The target is a DUF3168 domain-containing protein from Brevundimonas.

Target sequence: MEAALIAELLATTNLTALVGQRINWLRRSQGAALPAVVLHRIDGTPDYHLTAASGLVESRIQADCWGRTLAESLAVANAVEAALSGRRFERGVIRFDAILIADRRDDSFDESGSALFRSSLDLMVHHASAS

Starting minibinder: DIFKKVKYYAKKKDEKGFEKYARKKVKKMDEKYLEIIIKYLVDQIPKQYRKVRHSKDSKKSKKKKIVLILLKYLFILLLQKLNQ

Co-folded model of the target and the binder:
């Protein structure tokens, strides 16, 4: 699922116009170019026995949209949301049945005397193996 | 409609009752109606999630959690039917 999600985001022109290829799981390298997207798995959601029986899985993912300004971080987050919200698609062996934007929040940080801004999206990703 | 049933079963805290009702109801739905409900839930599930997260009253929070659970169960059923 993880590689397929990155591949879909990298195929999204409005997003890559902002972040280029800077879409990664787990971490942004310190001092790496901005803007960028970093994805984290929040938890394995064990919500329903129905999902286990059907092979349909819900994954909870945080998308951190980093920018040098609040406006830049929001622009990246809006592009990620537009690319994913409510969509059904297939990428390789993965079928994505729906992606929901459960929440958004914004934060600011100081990194070596420079402000950093993060717009975070909480994603509910519904996926299964493609038949 | 089925959303009145979500509220009904959530008030009774009867998740199994809703699961039985929803499986029967969704089985009979045509594809056009499935897509309408799915589209509605794409908006409503995030709203309900935020209500649960921001609720400070423990009793109201429990009901809101049950509503969220039933909405997510319905959503999964609809996706499964659409994908068969």
């Amino acid at each position: 699922m993880e590689a397929a999600l990155i591949a879909e985001l990298l195929a999204t022109t409005n997003l890559t116009a902002l972040v280029g290829q800077r879409i990664n799981w787990l971490r942004r390298s310190q001092g790496a170019a901005l803007p960028a997207v970093v994805l984290h798995r929040i938890d394995g959601t064990p919500d329903y026995h129905l999902t286990a029986a059907s092979g349909l899985v819900e994954s909870r993912i945080q998308a951190d949209c980093w920018g040098r300004t609040l406006a830049e971080s929001l622009a990246v987050a809006n592009a990620v949301e537009a690319a994913l919200s409510g969509r059904r698609f297939e990428r390789g062996v993965i079928r994505f049945d729906a992606i929901l934007i459960a929440d958004r929040r914004d934060d600011s940080f100081d990194e070596s005397g420079s402000a950093l801004f993060r717009s975070s999206l909480d994603l509910m990703v519904h996926h299964a193996s493609a038949s | 409609d089925i959303f009145k049933k979500v509220k009904y079963y959530a008030k009774k805290k009867d998740e199994k009752g809703f699961e039985k009702y929803a499986r029967k109801k969704v089985k009979k739905m045509d594809e056009k109606y499935l897509e309408i409900i799915i589209k509605y839930l794409v908006d409503q599930i995030p709203k309900q999630y935020r209500k649960v997260r921001h609720s400070k009253d423990s009793k109201k929070s429990k009901k809101k959690k049950i509503v969220l659970i039933l909405l997510k169960y319905l959503f999964i059923l609809l996706l499964q039917k659409l994908n068969q």

All structures and outcomes here are computed, not measured, and come from judging the interface in predicted complexes.

## Round 1: Arg53 and Leu70

What happens if the binder changes arginine 53 to phenylalanine and leucine 70 to isoleucine? Predicted affinity falls. Arg53, in helix 3, forms a salt bridge with the target's Asp103, while Leu70, in helix 4, only grazes the target's Tyr48. Phenylalanine cannot make that bridge, a plausible cause, but the variant cannot be placed reliably and the edits are not separated.

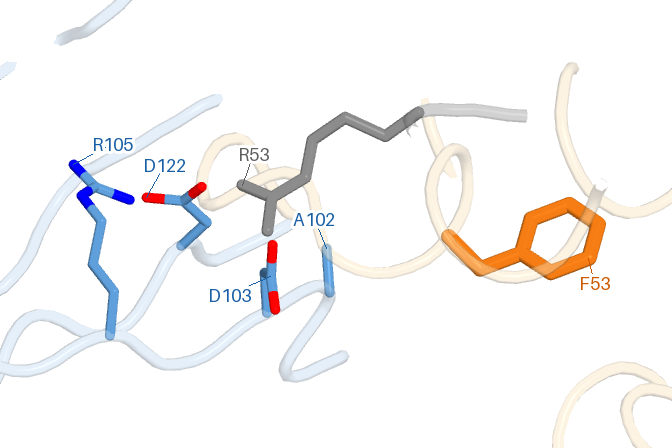
Arginine 53 to phenylalanine, overlaid on the earlier pose near Asp103 and Arg105, with the old side chain gray, the new one orange and target residues blue. In every panel, a dashed line is a polar contact in that particular model; some don't hold up in repeat predictions, and the text doesn't count them.

## Round 2: Lys72 and Ile76

How does helix 4 take lysine 72 to proline with isoleucine 76 to valine? The design ranks worse, and its position on the target is uncertain. Lys72 had bridged to the target's Asp47 and Glu58, and Ile76 had rested against its Tyr48, Leu50, Thr51 and Leu56. Proline removes the charge and tends to break helices, so it is the likelier culprit.

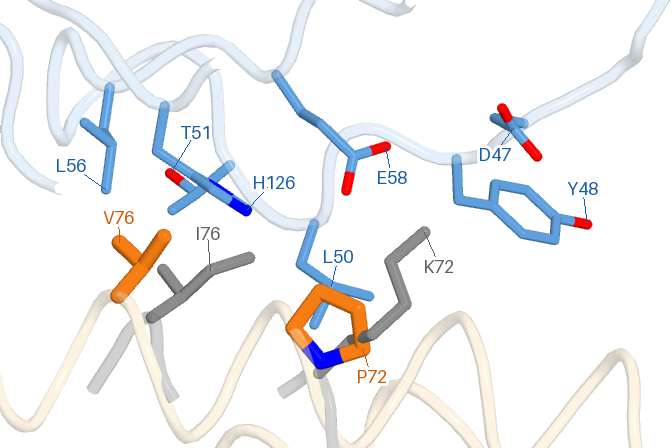
Lysine 72 to proline and isoleucine 76 to valine, near the target's Asp47, Leu50, Leu56 and Glu58.

## Round 3: Arg53

What about arginine 53 to isoleucine, alone? This is a poorer predicted binder, with no dependable pose. As in round 1, a hydrophobic side chain replaces the partner of the target's Asp103, which suggests that this position needs its positive charge.

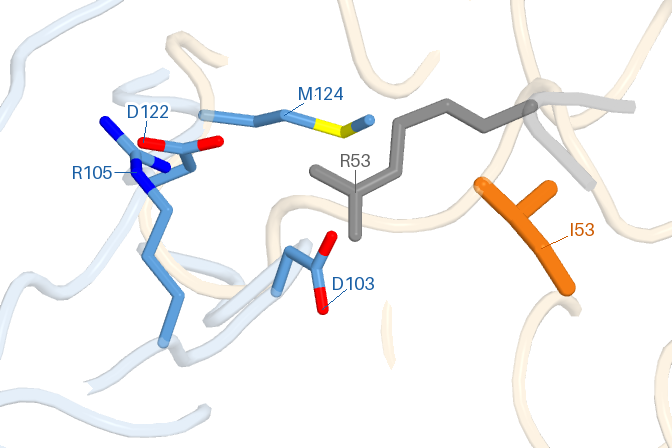
Arginine 53 to isoleucine, overlaid on the earlier pose near the target's Asp103 and Arg105.

## Round 4: Glu19 and Lys72

Suppose we change glutamate 19 to lysine and lysine 72 to leucine? The pair is expected to hurt, and the model cannot settle on a pose. The binder's Glu19, in helix 2, only brushed the target's His49. Leucine suits a helix but cannot pair with the target's Asp47 and Glu58, so lost charge at 72 may matter here, though neither edit is tested alone.

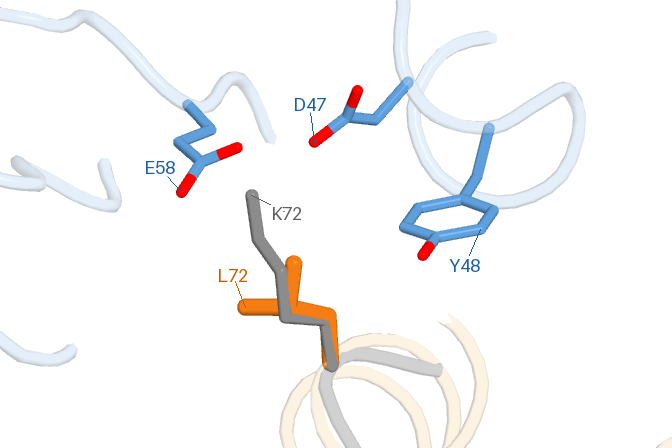
Lysine 72 to leucine, overlaid on the earlier pose near the target's Asp47, Tyr48 and Glu58.

## Round 5: Ile76

What does isoleucine 76 to valine do by itself? Predicted affinity is about unchanged, and the starting design stays. The smaller valine gives up the target's Tyr48 and Thr51 but still meets its Leu50 and Leu56, while the binder's Lys72 loses its bridge to Asp47. Those contacts seem dispensable, which points further to proline in round 2.

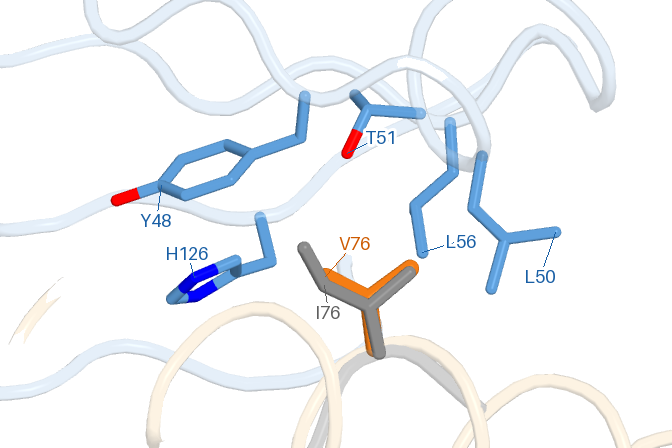
Isoleucine 76 to valine, with the target's Tyr48, Leu50, Thr51 and Leu56.

## Round 6: Lys16

Does reversing a charge in helix 2, lysine 16 to glutamate, matter? The design ranks about the same, so the edit is left behind. Neither side chain holds a steady contact with the target. The binder's Arg53 gains a bridge to the target's Asp122, without evident benefit.

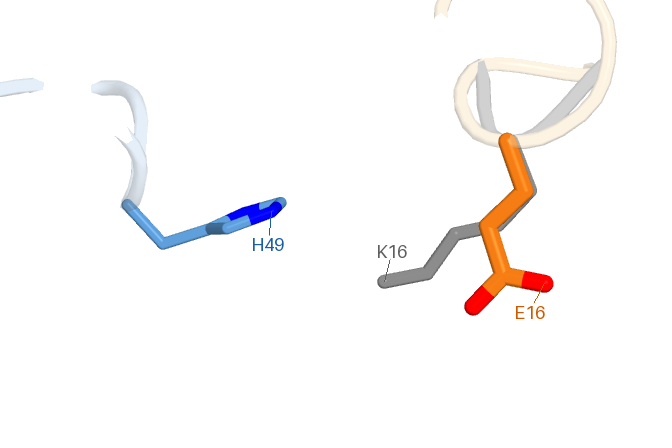
Lysine 16 to glutamate, shown with the target's His49.

## Round 7: Arg53

And arginine 53 to lysine? Predicted affinity rises, making this the best design so far. Lysine keeps the salt bridge to the target's Asp103, and the close approach to its positive Arg105 disappears. Unlike phenylalanine or isoleucine, it probably preserves the attraction while easing the repulsion. The binder's Pro46 also gains contact with the target's Leu100, and its Leu79 with Ala98.

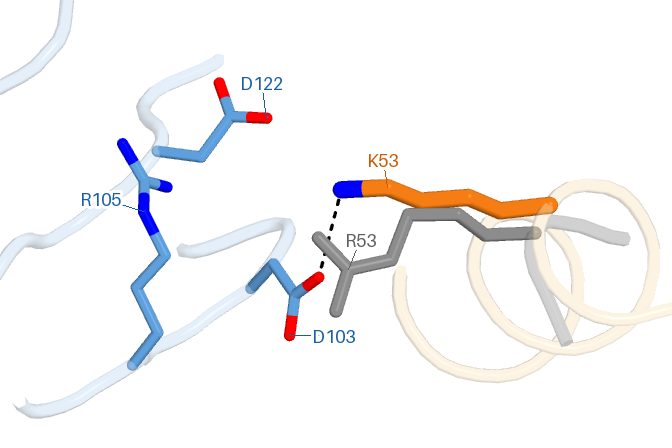
Arginine 53 to lysine, with the target's Asp103, Arg105 and Asp122.

## Round 8: Arg50

With Lys53 carried forward, what comes of arginine 50 to leucine? The design ranks far worse and has no trustworthy pose. Arg50, in helix 3, had hydrogen-bonded to the backbone of the target's Ala102 and lain against its Asp103. Leucine's side chain cannot donate that bond and is probably a poor neighbor for the acid.

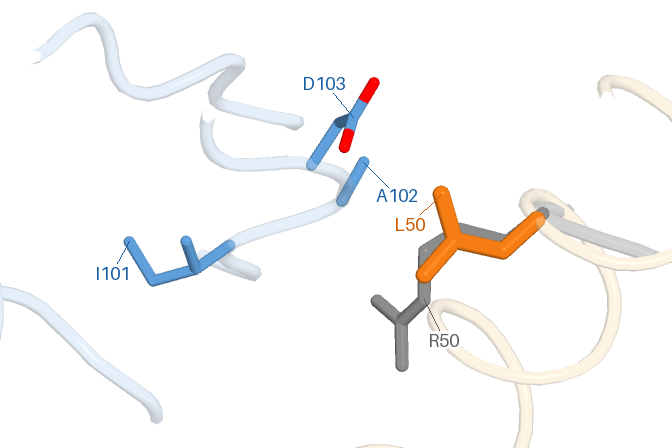
Arginine 50 to leucine, overlaid on the earlier pose near the target's Ala102 and Asp103.

## Round 9: Tyr49 and Arg50

How about tyrosine 49 to aspartate with arginine 50 to methionine? Predicted affinity drops sharply, and the placement is again doubtful. The binder's Tyr49 had hydrogen-bonded to the target's Arg60 and covered its Ala102 and Met124, a surface that short, charged aspartate is unlikely to fill. Methionine, like leucine, lacks arginine's hydrogen-bond donors. Either loss could be responsible.

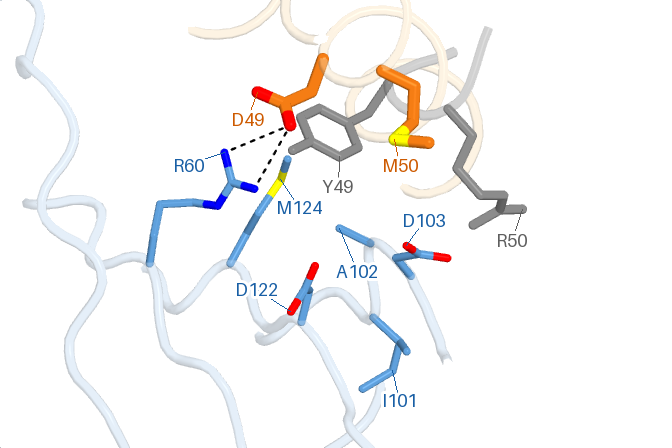
Tyrosine 49 to aspartate and arginine 50 to methionine, overlaid on the earlier pose near the target's Arg60, Ala102 and Met124.

## Round 10: Gln44 and Leu82

What follows from glutamine 44 to arginine and leucine 82 to arginine? Predicted affinity increases greatly, and both edits join the best design so far. Position 44, in helix 3, has no lasting target contact before or after. Near the end of helix 4, Arg82 lies against the target's Arg88, as leucine did, and adds a hydrogen bond to the backbone of its Asp97. That bond may outweigh having like charges close together, but neither edit can take the credit alone.

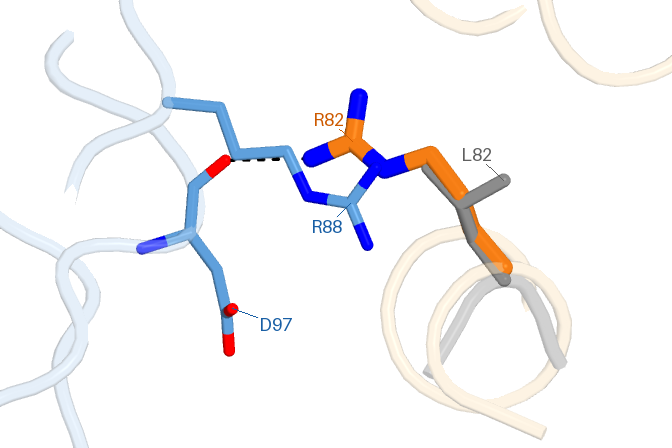
Leucine 82 to arginine, with the target's Arg88 and Asp97.

## Round 11: His54

Next, what does histidine 54 to tyrosine do? It is expected to help, and it is carried forward. The histidine, in helix 3, had no stable contact with the target. Tyrosine lies against the target's Asp103 and hydrogen-bonds to it, so its longer reach seems to add another hold on an acid that the binder's Arg50 and Lys53 already engage.

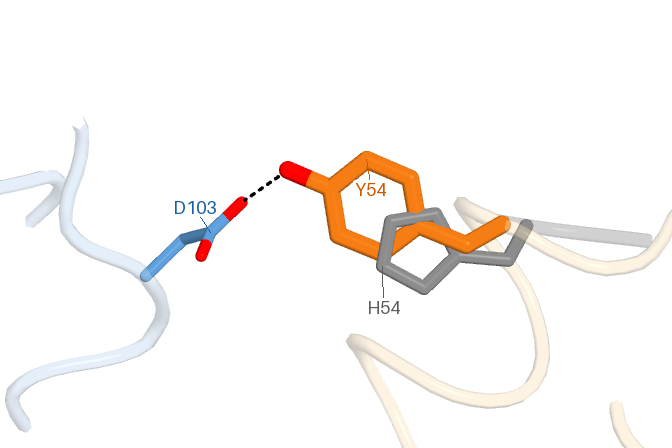
Histidine 54 to tyrosine, with the target's Asp103.

## Round 12: Pro46 and Ile76

Where do proline 46 to valine and isoleucine 76 to phenylalanine lead? To a much poorer predicted binder. Pro46, in helix 3, fits against the target's Leu100, Ile101 and Ala102, whereas valine keeps only Ala102. Phenylalanine retains the target's Leu50 and Leu56 and adds His49. The lost fit at 46 looks suspect, although the bulky ring could also contribute.

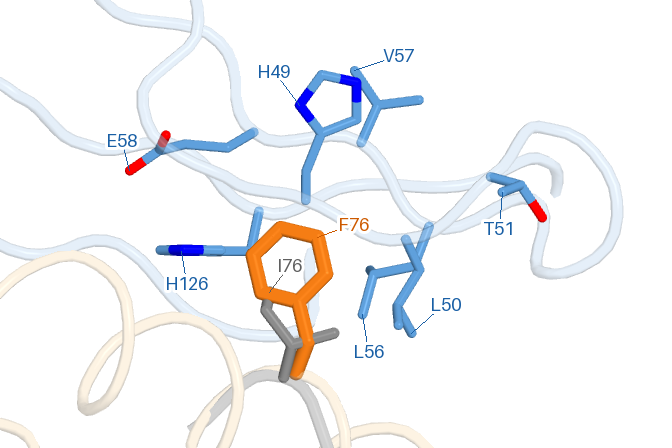
Isoleucine 76 to phenylalanine, with the target's His49, Leu50 and Leu56.

## Round 13: Tyr40 and Ile76

What if tyrosine 40 to glutamine accompanies isoleucine 76 to phenylalanine? This ranks far below the best design so far, with no reliable pose. The binder's Tyr40 had no steady target contact, though it might support the binder's own fold. Phenylalanine may be too large where the smaller valine was tolerated, but it is not tested alone.

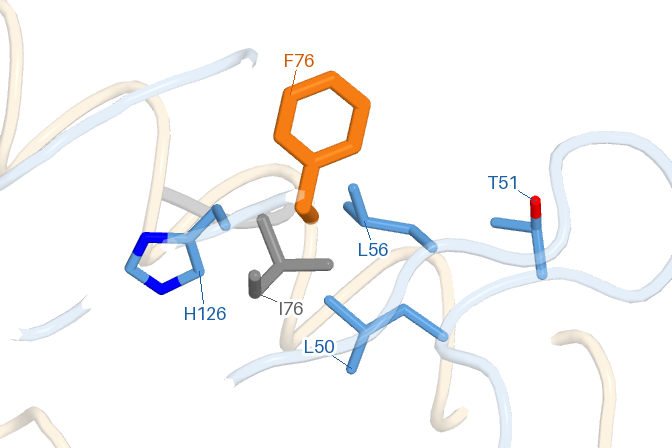
Isoleucine 76 to phenylalanine, with the target's Leu50, Thr51 and Leu56.

## Round 14: Pro46 and Tyr73

How does proline 46 to valine fare with tyrosine 73 to isoleucine? Predicted affinity decreases steeply. Valine again loses the target's Leu100 and Ile101. In helix 4, Tyr73 had leaned on the target's His49 and Leu50, while isoleucine only skims its Tyr48. Both helices lose packing, so the blame cannot be divided.

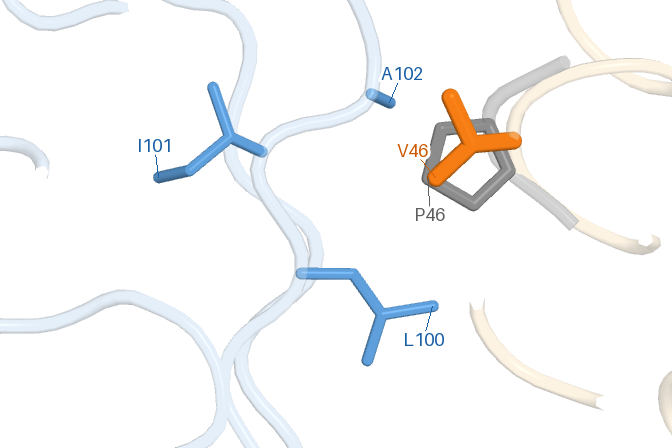
Proline 46 to valine, with the target's Leu100, Ile101 and Ala102.

## Round 15: Leu41 and Gln80

What of leucine 41 to serine with glutamine 80 to isoleucine? The pair is expected to hurt badly, and it leaves the pose unresolved. The binder's Gln80 had hydrogen-bonded to the target's Ser54, which isoleucine's side chain cannot do. Its Leu41 made only slight contact with the target's Leu100, but serine could weaken helix 3 itself. Either explanation remains possible.

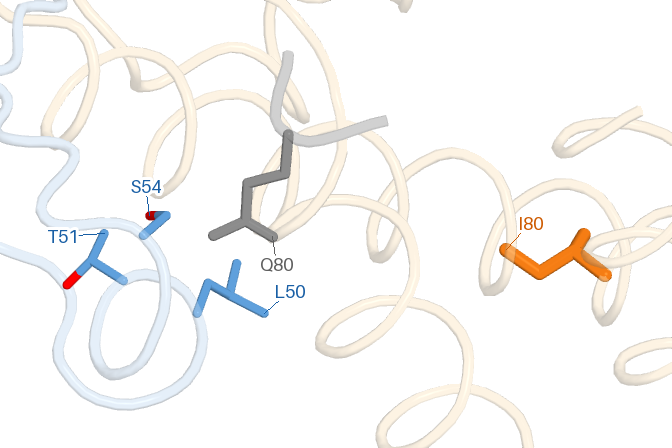
Glutamine 80 to isoleucine, overlaid on the earlier pose near the target's Leu50 and Ser54.

## Round 16: Leu79

What is the effect of leucine 79 to phenylalanine? The design ranks much worse and cannot be positioned with confidence. Leu79, in helix 4, nestles among the target's Leu56, Asp97, Ala98 and His126. Since both side chains are hydrophobic, the trouble is probably shape, with too little room for a rigid ring.

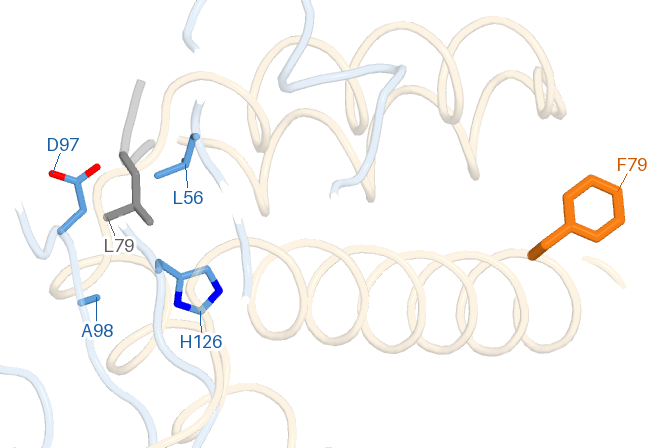
Leucine 79 to phenylalanine, overlaid on the earlier pose near the target's Leu56, Asp97, Ala98 and His126.

## Round 17: Pro46

What does proline 46 to valine do on its own? Predicted affinity falls a long way, so this edit could account for rounds 12 and 14. Valine once more keeps only the target's Ala102. The binder's Val42 shifts from the target's Gly86 to Leu100, and a new salt bridge from Arg50 to Asp103 does not make up the loss. Proline's compact ring probably seats helix 3 in a way valine cannot.

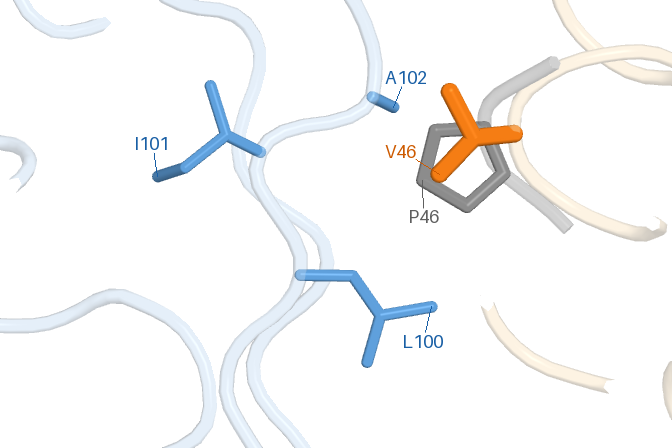
Proline 46 to valine, with the target's Leu100, Ile101 and Ala102.

## The design and its target

The best design overall comes from round 11, combining glutamine 44 to arginine, arginine 53 to lysine, histidine 54 to tyrosine and leucine 82 to arginine. It is a far better predicted binder than the start, with a confidently modelled interface.

Final sequence: DIFKKVKYYAKKKDEKGFEKYARKKVKKMDEKYLEIIIKYLVDRIPKQYRKVKYSKDSKKSKKKKIVLILLKYLFILLLQKRNQ

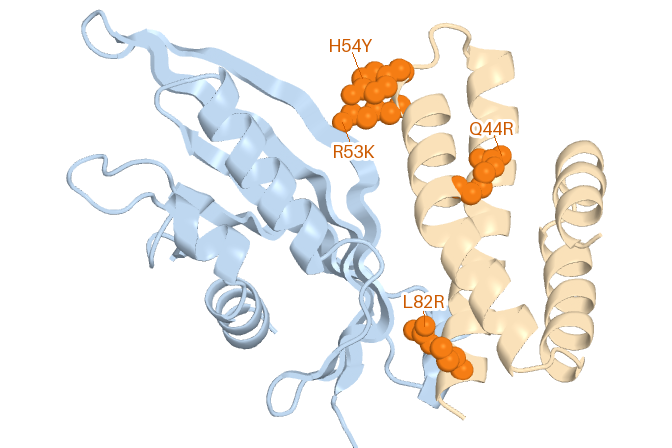
The whole final complex, with the target pale blue, the binder pale orange and side chains that differ from the start as orange spheres.

So what does this target want? Along the binder's helix 3, the predictions favor proline at 46 against the target's Leu100 to Ala102, and polar partners around its Asp103: arginine at 50, lysine at 53 and tyrosine at 54. The binder's Tyr49 lies over the target's Met124 and hydrogen-bonds to its Arg60 and Asp122.

Along helix 4, they favor leucine at 79 and isoleucine or valine at 76, both against the target's Leu56. Lys72 pairs with the target's Glu58, Tyr73 covers His49 and Leu50, and Gln80 bonds to Ser54, though these binder residues, like Tyr49, are only changed alongside others. Arg82, reaching the backbone of the target's Asp97, is favored in combination with Arg44. The untested Phe75 and Asn83 also contribute contacts, with the target's Leu100 and Arg88 among their respective partners.

The predictions argue against hydrophobic replacements at binder positions 50 and 53, valine at 46 and phenylalanine at 79, and, less certainly, against phenylalanine at 76 or losing the charge at 72.